How does a small protein hold on to a row of β-strands whose exposed side chains mix nonpolar, aromatic, polar and charged groups? Covering the nonpolar ones pays, but any polar group that loses its water needs a new partner. Here the target is a mycobacterial MmpS family transport accessory protein, and the binder is a 90-residue minibinder.

Target sequence: MADRPLLPPSSETIRYQVNGSPGVAAYLNYAIDYTQQYQTNVPLPWTKEFTVPPGQVYVLSAQSSGTGSITCTISIDGKVVSNMTSTGTPARAACSH

Starting binder: SKIIKELEKLAEKLDKAVKEDASDKELEKIVEEFKKAFEKYGYKVSVNLEVLEDEDGKKNYMLQAVGKDKDGNKLVFIWGDGELIPLLLN

Folding the sequences together gives this model.
């Protein structure tokens, strides 16, 4: 077998999670690098997973649909790397890595 | 940090504009100022400003800027009505 160069990780799995109360987020925005996706009236709990090359910027933000709480979580390969819980009227939370 | 201070000034400008019911055109100009601030310091950036109307007709704004420079340094800036969400650096 020919010698191989050191193989960098070819991908990582990102999990975005949002939960809170009331059980609908009025607003949710997630991003991988420069691509942002905006959603309204999002049922909670909400989860989305991506498999992407390493080294991206990960951003997740959300707002409650009234007085309440919002928790955002970003995990990479099953390990939490960002987590925030906020309360307010509305509650707003933002996570990045 | 000079870019952080510049972004904070822009967030104050945005907050005032929102409170004064500025037009979409005025808000878009401020979004462009955010983009230019990132670019001035070497970041390629995506800047998003979203508006929600709640059931009472009240508008809520959130700005999210995601930047990365040529060396891979990251700068994320998030602002919501009346609050500066903590700046995240890597």
């Amino acid at each position: 077998m020919a010698d191989r160069p050191l193989l960098p990780p070819s991908s990582e799995t990102i999990r975005y999670q949002v939960n809170g109360s009331p059980g609908v987020a009025a607003y949710l925005n997630y991003a991988i690098d420069y691509t942002q996706q905006y959603q309204t009236n999002v049922p909670l709990p909400w989860t989305k997973e991506f498999t992407v090359p390493p080294g991206q910027v990960y951003v997740l933000s959300a707002q409650s649909s009234g007085t309440g709480s919002i928790t955002c979580t970003i995990s990479i390969d099953g390990k939490v790397v960002s987590n925030m819980t906020s309360t307010g009227t509305p509650a707003r939370a933002a996570c990045s890595h | 940090s000079k870019i952080i201070k510049e972004l904070e000034k822009l967030a104050e400008k945005l907050d005032k504009a929102v409170k004064e019911d500025a037009s979409d055109k005025e808000l878009e100009k401020i979004v462009e100022e955010f983009k230019k601030a990132f670019e001035k310091y070497g970041y390629k950036v995506s800047v998003n400003l979203e508006v929600l109307e709640d059931e009472d007709g009240k508008k809520n704004y959130m700005l999210q800027a995601v930047g990365k420079d040529k060396d891979g340094n990251k700068l994320v800036f998030i602002w919501g009505d009346g609050e500066l969400i903590p700046l995240l650096l890597n």

Every structure described, and every gain, loss or tie in binding, is a computational estimate rather than a measurement. Each variant is built on the incumbent, the best design so far, and compared with it.

## Variant 1: position 47

The edit is alanine in place of Val47, a first-strand residue that only grazes target Gln36. As a result, predicted affinity decreases. Ala47 has no stable contact, the binder shifts, and its Ser46 loses hydrogen bonds to target Gln36. Valine, which favors strands, may support its neighbors better than alanine does.

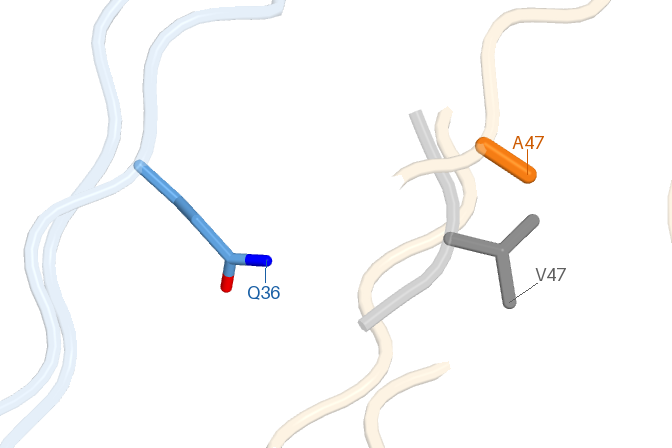
Alanine in place of Val47 near target Gln36, with the old side chain gray, the new one orange and target residues blue. Only one of the repeated predictions is pictured each time, with dashes for its possible hydrogen bonds; the text counts only contacts that most of the models share.

## Variant 2: positions 81 and 88

Arginine goes in place of Asp81, whose loop backbone hydrogen-bonds to target Arg92, and isoleucine in place of Leu88, which rests against target Cys95 and Ser96. The pair is predicted to weaken binding. The backbone bond survives, but Ile88 makes no lasting contact. Either that loss or a positive charge beside the target's arginine could be responsible.

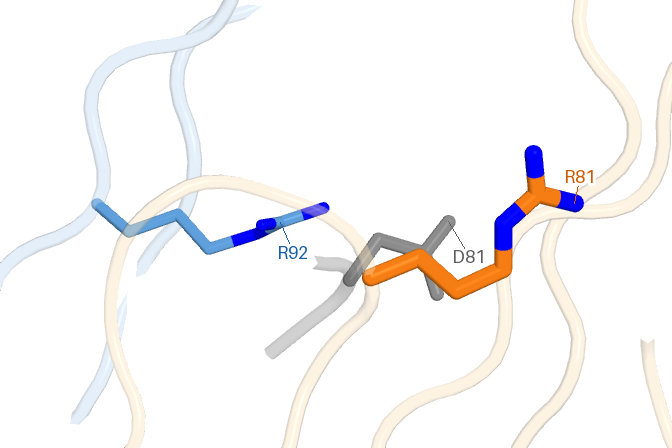
Arginine in place of Asp81, with target Arg92.

## Variant 3: position 66

This variant has isoleucine in place of Val66, which lies against target Val57 and Val59 from the second strand. Once the edit is made, the binder is expected to grip about as tightly as the incumbent does. Ile66 keeps those partners and reaches target Gln36, apparently to little benefit. Valine stays.

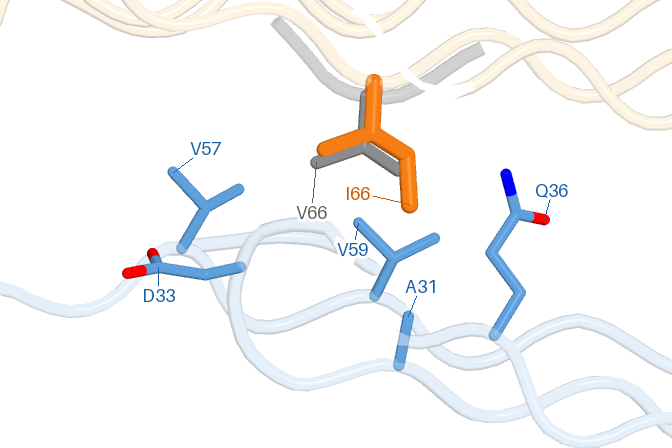
Isoleucine in place of Val66, among target Ala31, Asp33, Gln36, Val57 and Val59.

## Variant 4: positions 47 and 80

Isoleucine in place of Val47 comes with alanine in place of Gly80; the old residues brush target Gln36 and Arg92, respectively. Given these edits, the model expects improved binding, and both are carried forward. Ile47 still only skims Gln36, while Ala80 settles against Arg92, which also gains a salt bridge from binder Glu83. Better coverage of the arginine or steadier strands could explain the gain, but neither edit is isolated.

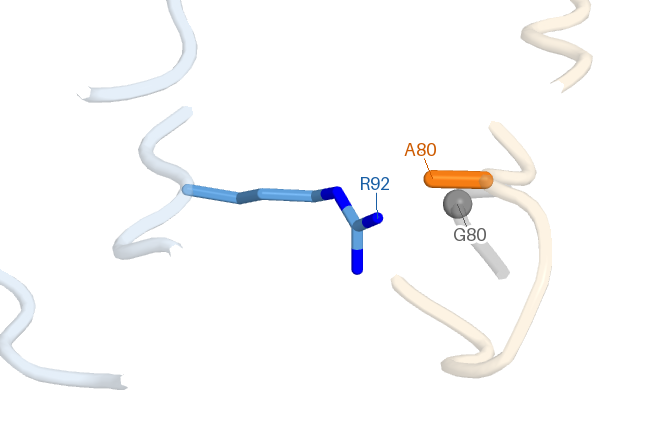
Alanine in place of Gly80, with target Arg92.

## Variant 5: position 64

Next is leucine in place of Gln64, a second-strand residue that touches target Asn29 and Val59 and hydrogen-bonds to target Gln36 and Ser61. Predicted affinity increases as a result, and this becomes the incumbent. Leu64 keeps the backbone bond to Gln36 and lies against Gln36 and Val59. Nonpolar contact may offset the lost side-chain hydrogen bonds in this setting, though the contacts alone do not explain a gain.

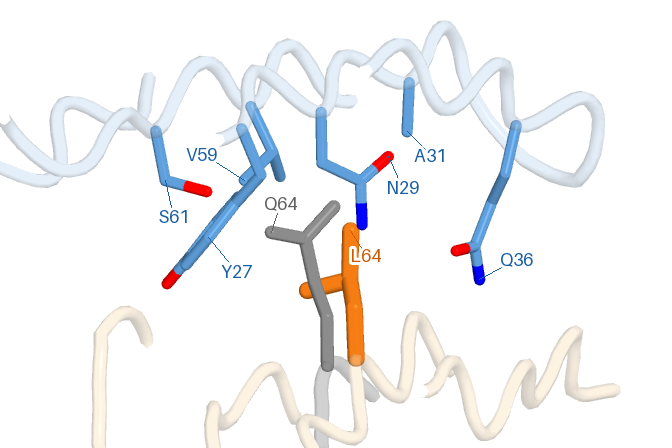
Leucine in place of Gln64, among target Tyr27, Asn29, Ala31, Gln36, Val59 and Ser61.

## Variant 6: positions 44 and 87

Isoleucine goes in place of both Lys44, which leans on target Tyr34, and Leu87, which meets target Ala94. In the prediction, these edits greatly weaken binding. Ile44 retains Tyr34 and adds a backbone hydrogen bond to it, while Ile87 nearly loses Ala94. Branching close to the backbone may fit poorly at 87, but the blame cannot be assigned to either edit.

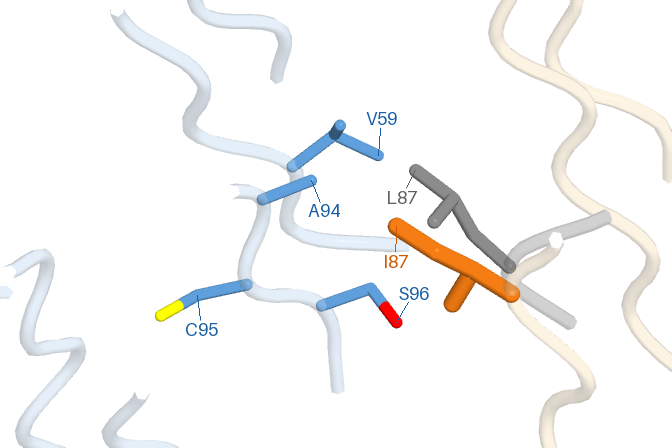
Isoleucine in place of Leu87, with target Val59, Ala94, Cys95 and Ser96.

## Variant 7: position 50

The edit is isoleucine in place of Glu50, which lies against target Tyr38 from the first strand. With it, the binder's modelled grip is looser than the incumbent's. Ile50 still meets Tyr38, but elsewhere binder Asp81 loses a salt bridge to target Arg92. Position 50 may prefer a polar group that can face water or a tyrosine hydroxyl.

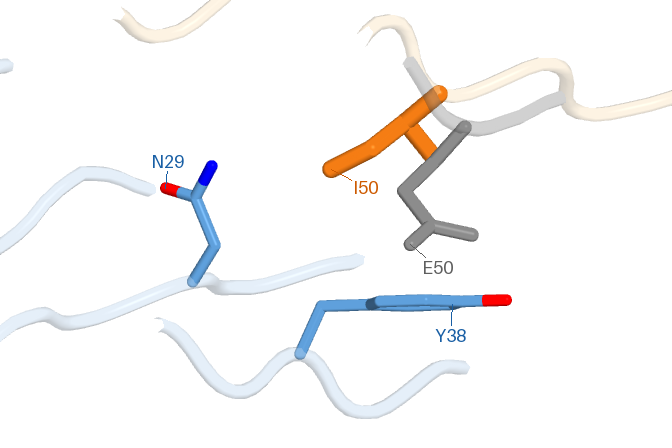
Isoleucine in place of Glu50, with target Asn29 and Tyr38.

## Variant 8: positions 50 and 64

Aspartate goes in place of Glu50, the neighbor of target Tyr38, and valine in place of Leu64, which contacts target Gln36 and Val59. Given both, the model expects diminished binding. Asp50 keeps Tyr38 and adds a hydrogen bond to target Tyr27, whereas Val64 no longer reaches Val59. Valine may be too short, although this variant cannot separate the edits.

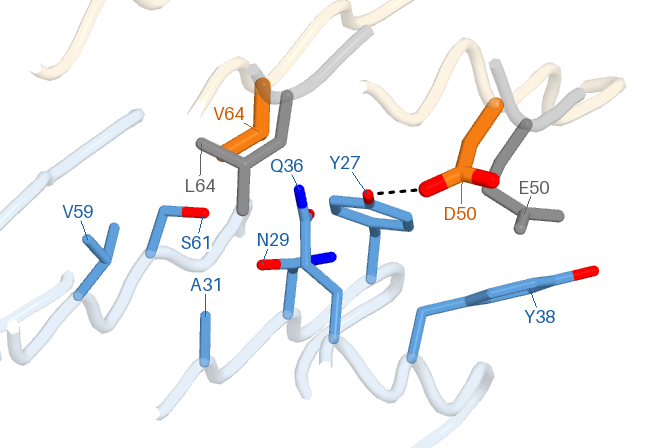
Valine in place of Leu64 and aspartate in place of Glu50, with target Tyr27, Asn29, Gln36, Tyr38 and Val59.

## Variant 9: position 68

Here alanine stands in place of Lys68, which forms a salt bridge with target Asp33 and runs alongside target Val57. As a result, computed affinity falls sharply. Ala68 manages only a glancing contact with target Tyr34. Lysine probably serves twice over, its amine pairing with the acid and its hydrocarbon stem covering the valine.

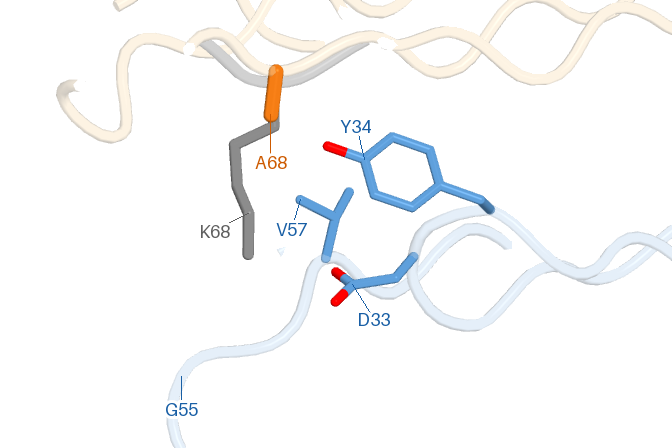
Alanine in place of Lys68, with target Asp33, Tyr34, Gly55 and Val57.

## Variant 10: position 48

This variant puts histidine in place of Asn48, a first-strand residue nestled against target Gln36. The edit is predicted to weaken binding greatly. His48 hardly meets Gln36, and binder Leu88 loses touch with target Ser96. A bulkier ring may not fit where the small amide does.

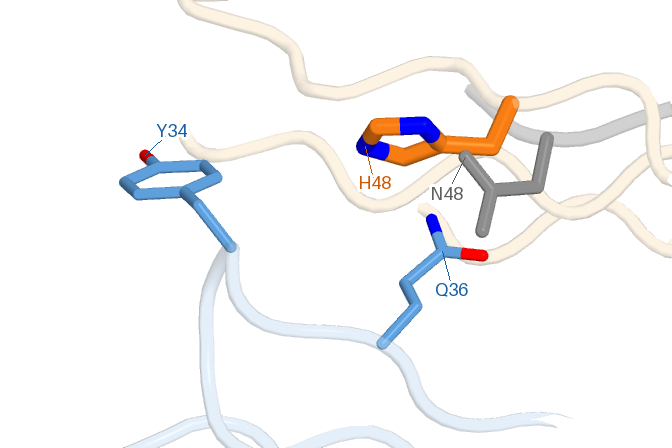
Histidine in place of Asn48, with target Tyr34 and Gln36.

## Variant 11: position 76

Glutamate goes in place of Val76, which lightly touches target Val57 and Val59 from the third strand. Once this edit is made, the binder is expected to grip far more loosely than the incumbent does. Glu76 hydrogen-bonds to target Ser96, but the binder moves and its Lys68 loses the salt bridge to target Asp33. A charge beside the target's valines likely costs more than the new bond repays.

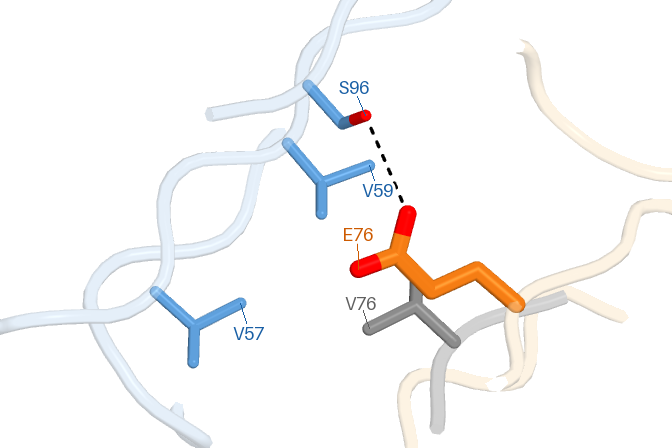
Glutamate in place of Val76, with target Val57, Val59 and Ser96.

## Variant 12: position 87

The edit is aspartate in place of Leu87, the fourth-strand residue against target Ala94. Given this, the model expects greatly diminished binding. Asp87 finds no steady partner on the target. Aspartate is a poor strand former and costly to bury, so the damage may extend to the binder's own sheet.

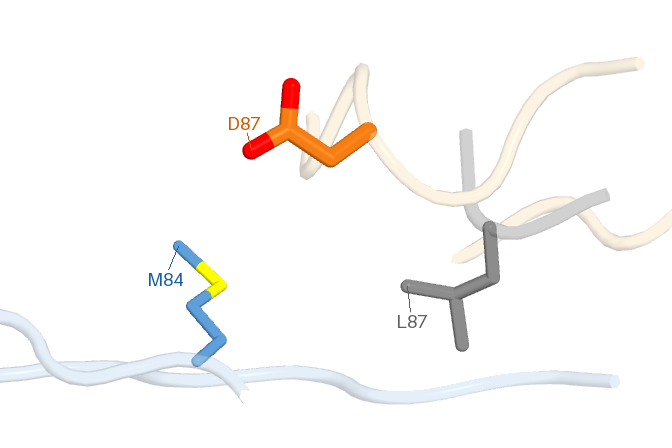
Aspartate in place of Leu87 with target Met84, the old binder overlaid on the new pose.

## Variant 13: positions 78 and 86

Valine goes in place of Ile78, which grazes target Ser61 and Ala94, and lysine in place of Pro86, which has no regular target contact. As a result, predicted affinity increases, and both edits join the incumbent. Val78 sits against Ala94, and Lys86 lies along target Ala94, Cys95 and Ser96, while binder Leu87 gives up Ala94. Removing proline may let the fourth strand lie closer to the target, but the credit belongs to the pair.

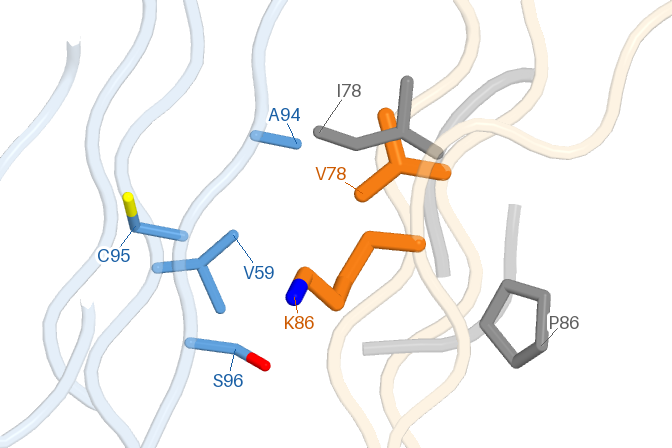
Lysine in place of Pro86 and valine in place of Ile78, with target Val59, Ala94, Cys95 and Ser96, the old binder overlaid on the new pose.

## Variant 14: position 50

Aspartate in place of Glu50 now comes alone, with the glutamate touching target Tyr27 and Tyr38. This edit is predicted to leave binding about as it is, so glutamate stays. Asp50 reaches the same tyrosines, suggesting that either acid serves. It also points to Val64 as the likelier liability in variant 8, although the background differs.

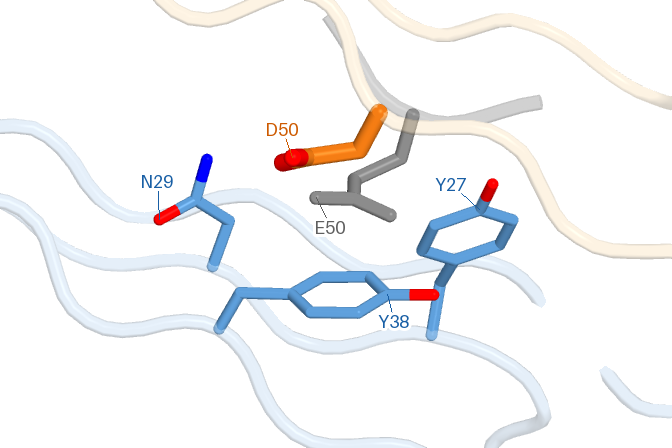
Aspartate in place of Glu50, with target Tyr27, Asn29 and Tyr38.

## Variant 15: positions 47 and 80

Leucine goes in place of both Ile47, at the fringe of target Gln36, and Ala80, against target Arg92. With these edits, the modelled grip is far looser than the incumbent's. Each leucine keeps its predecessor's contact, but binder Glu50 loses target Tyr27 and binder Leu88 loses target Ser96. Crowding at 80 or poorer strand support at 47 is plausible; the contacts do not settle it.

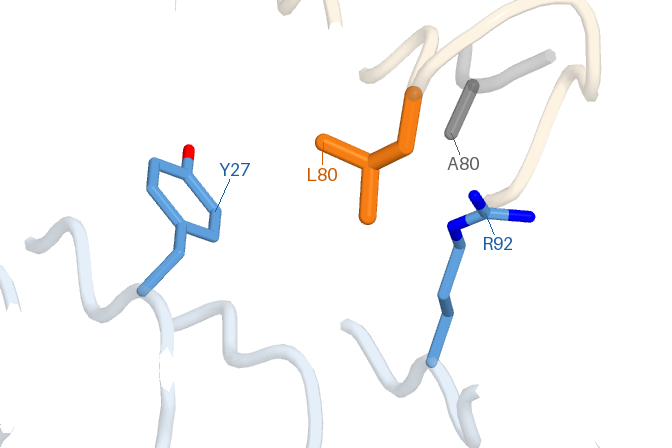
Leucine in place of Ala80, with target Tyr27 and Arg92.

## Variant 16: position 64

The edit is glutamine in place of Leu64, which touches target Asn29, Gln36 and Val59 and holds a backbone bond to Gln36. Given this return to the starting residue, the model expects improved binding, and the edit is kept. Gln64 restores side-chain hydrogen bonds to target Gln36 and Ser61 while still meeting Asn29 and Val59. Since leucine is favored in variant 5, the preference seems to depend on context, perhaps on the intervening edits at 78 and 86.

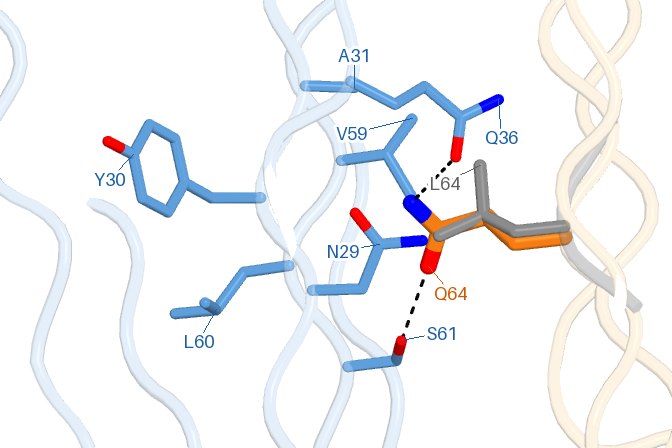
Glutamine in place of Leu64, among target Asn29, Ala31, Gln36, Val59 and Ser61.

## What the target asks for

Variant 16 is the best design overall, with a confidently modelled interface and predicted binding far better than the starting binder's. It differs from the start by Ile47, Val78, Ala80 and Lys86.

Final binder: SKIIKELEKLAEKLDKAVKEDASDKELEKIVEEFKKAFEKYGYKVSINLEVLEDEDGKKNYMLQAVGKDKDGNKLVFVWADGELIKLLLN

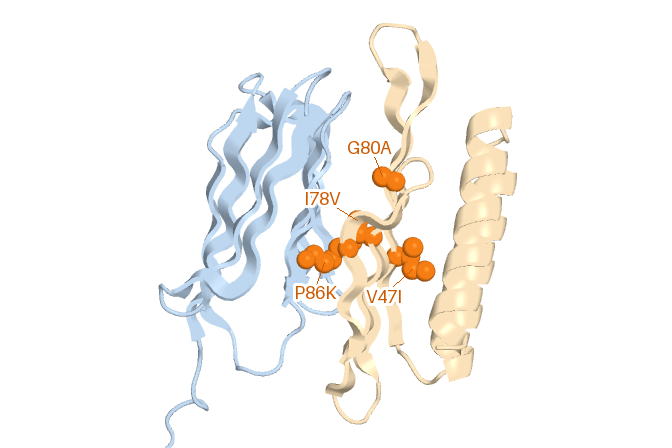
The final complex, with the target pale blue, the binder pale orange and the side chains that differ from the start as orange spheres.

The predictions favor a sheet that matches each part of this surface in kind. Binder Ser46, Asn48 and Gln64 supply hydrogen bonds to the polar patch of target Tyr27, Asn29, Gln36 and Ser61. Position 64 seems to need enough length to reach target Val59, with glutamine preferred to leucine in the final setting. Binder Lys68 supplies a long, positive side chain for target Asp33, and either acid at 50 suits the target's tyrosines.

Target Val57 and Val59 call for compact nonpolar residues at binder positions 66 and 76. Along target Arg92 to Ser96, the favored arrangement has Ala80 and Asp81 at the arginine, followed by Val78, Lys86 and Leu88, with leucine retained at 87. Much of that arrangement rests on paired edits, as does the choice of isoleucine at 47.

The single edits that the predictions most strongly disfavor are an acid at binder position 76 or 87, histidine at 48 and alanine at 68. Alanine at 47 and isoleucine at 50 carry smaller predicted costs but are also best avoided.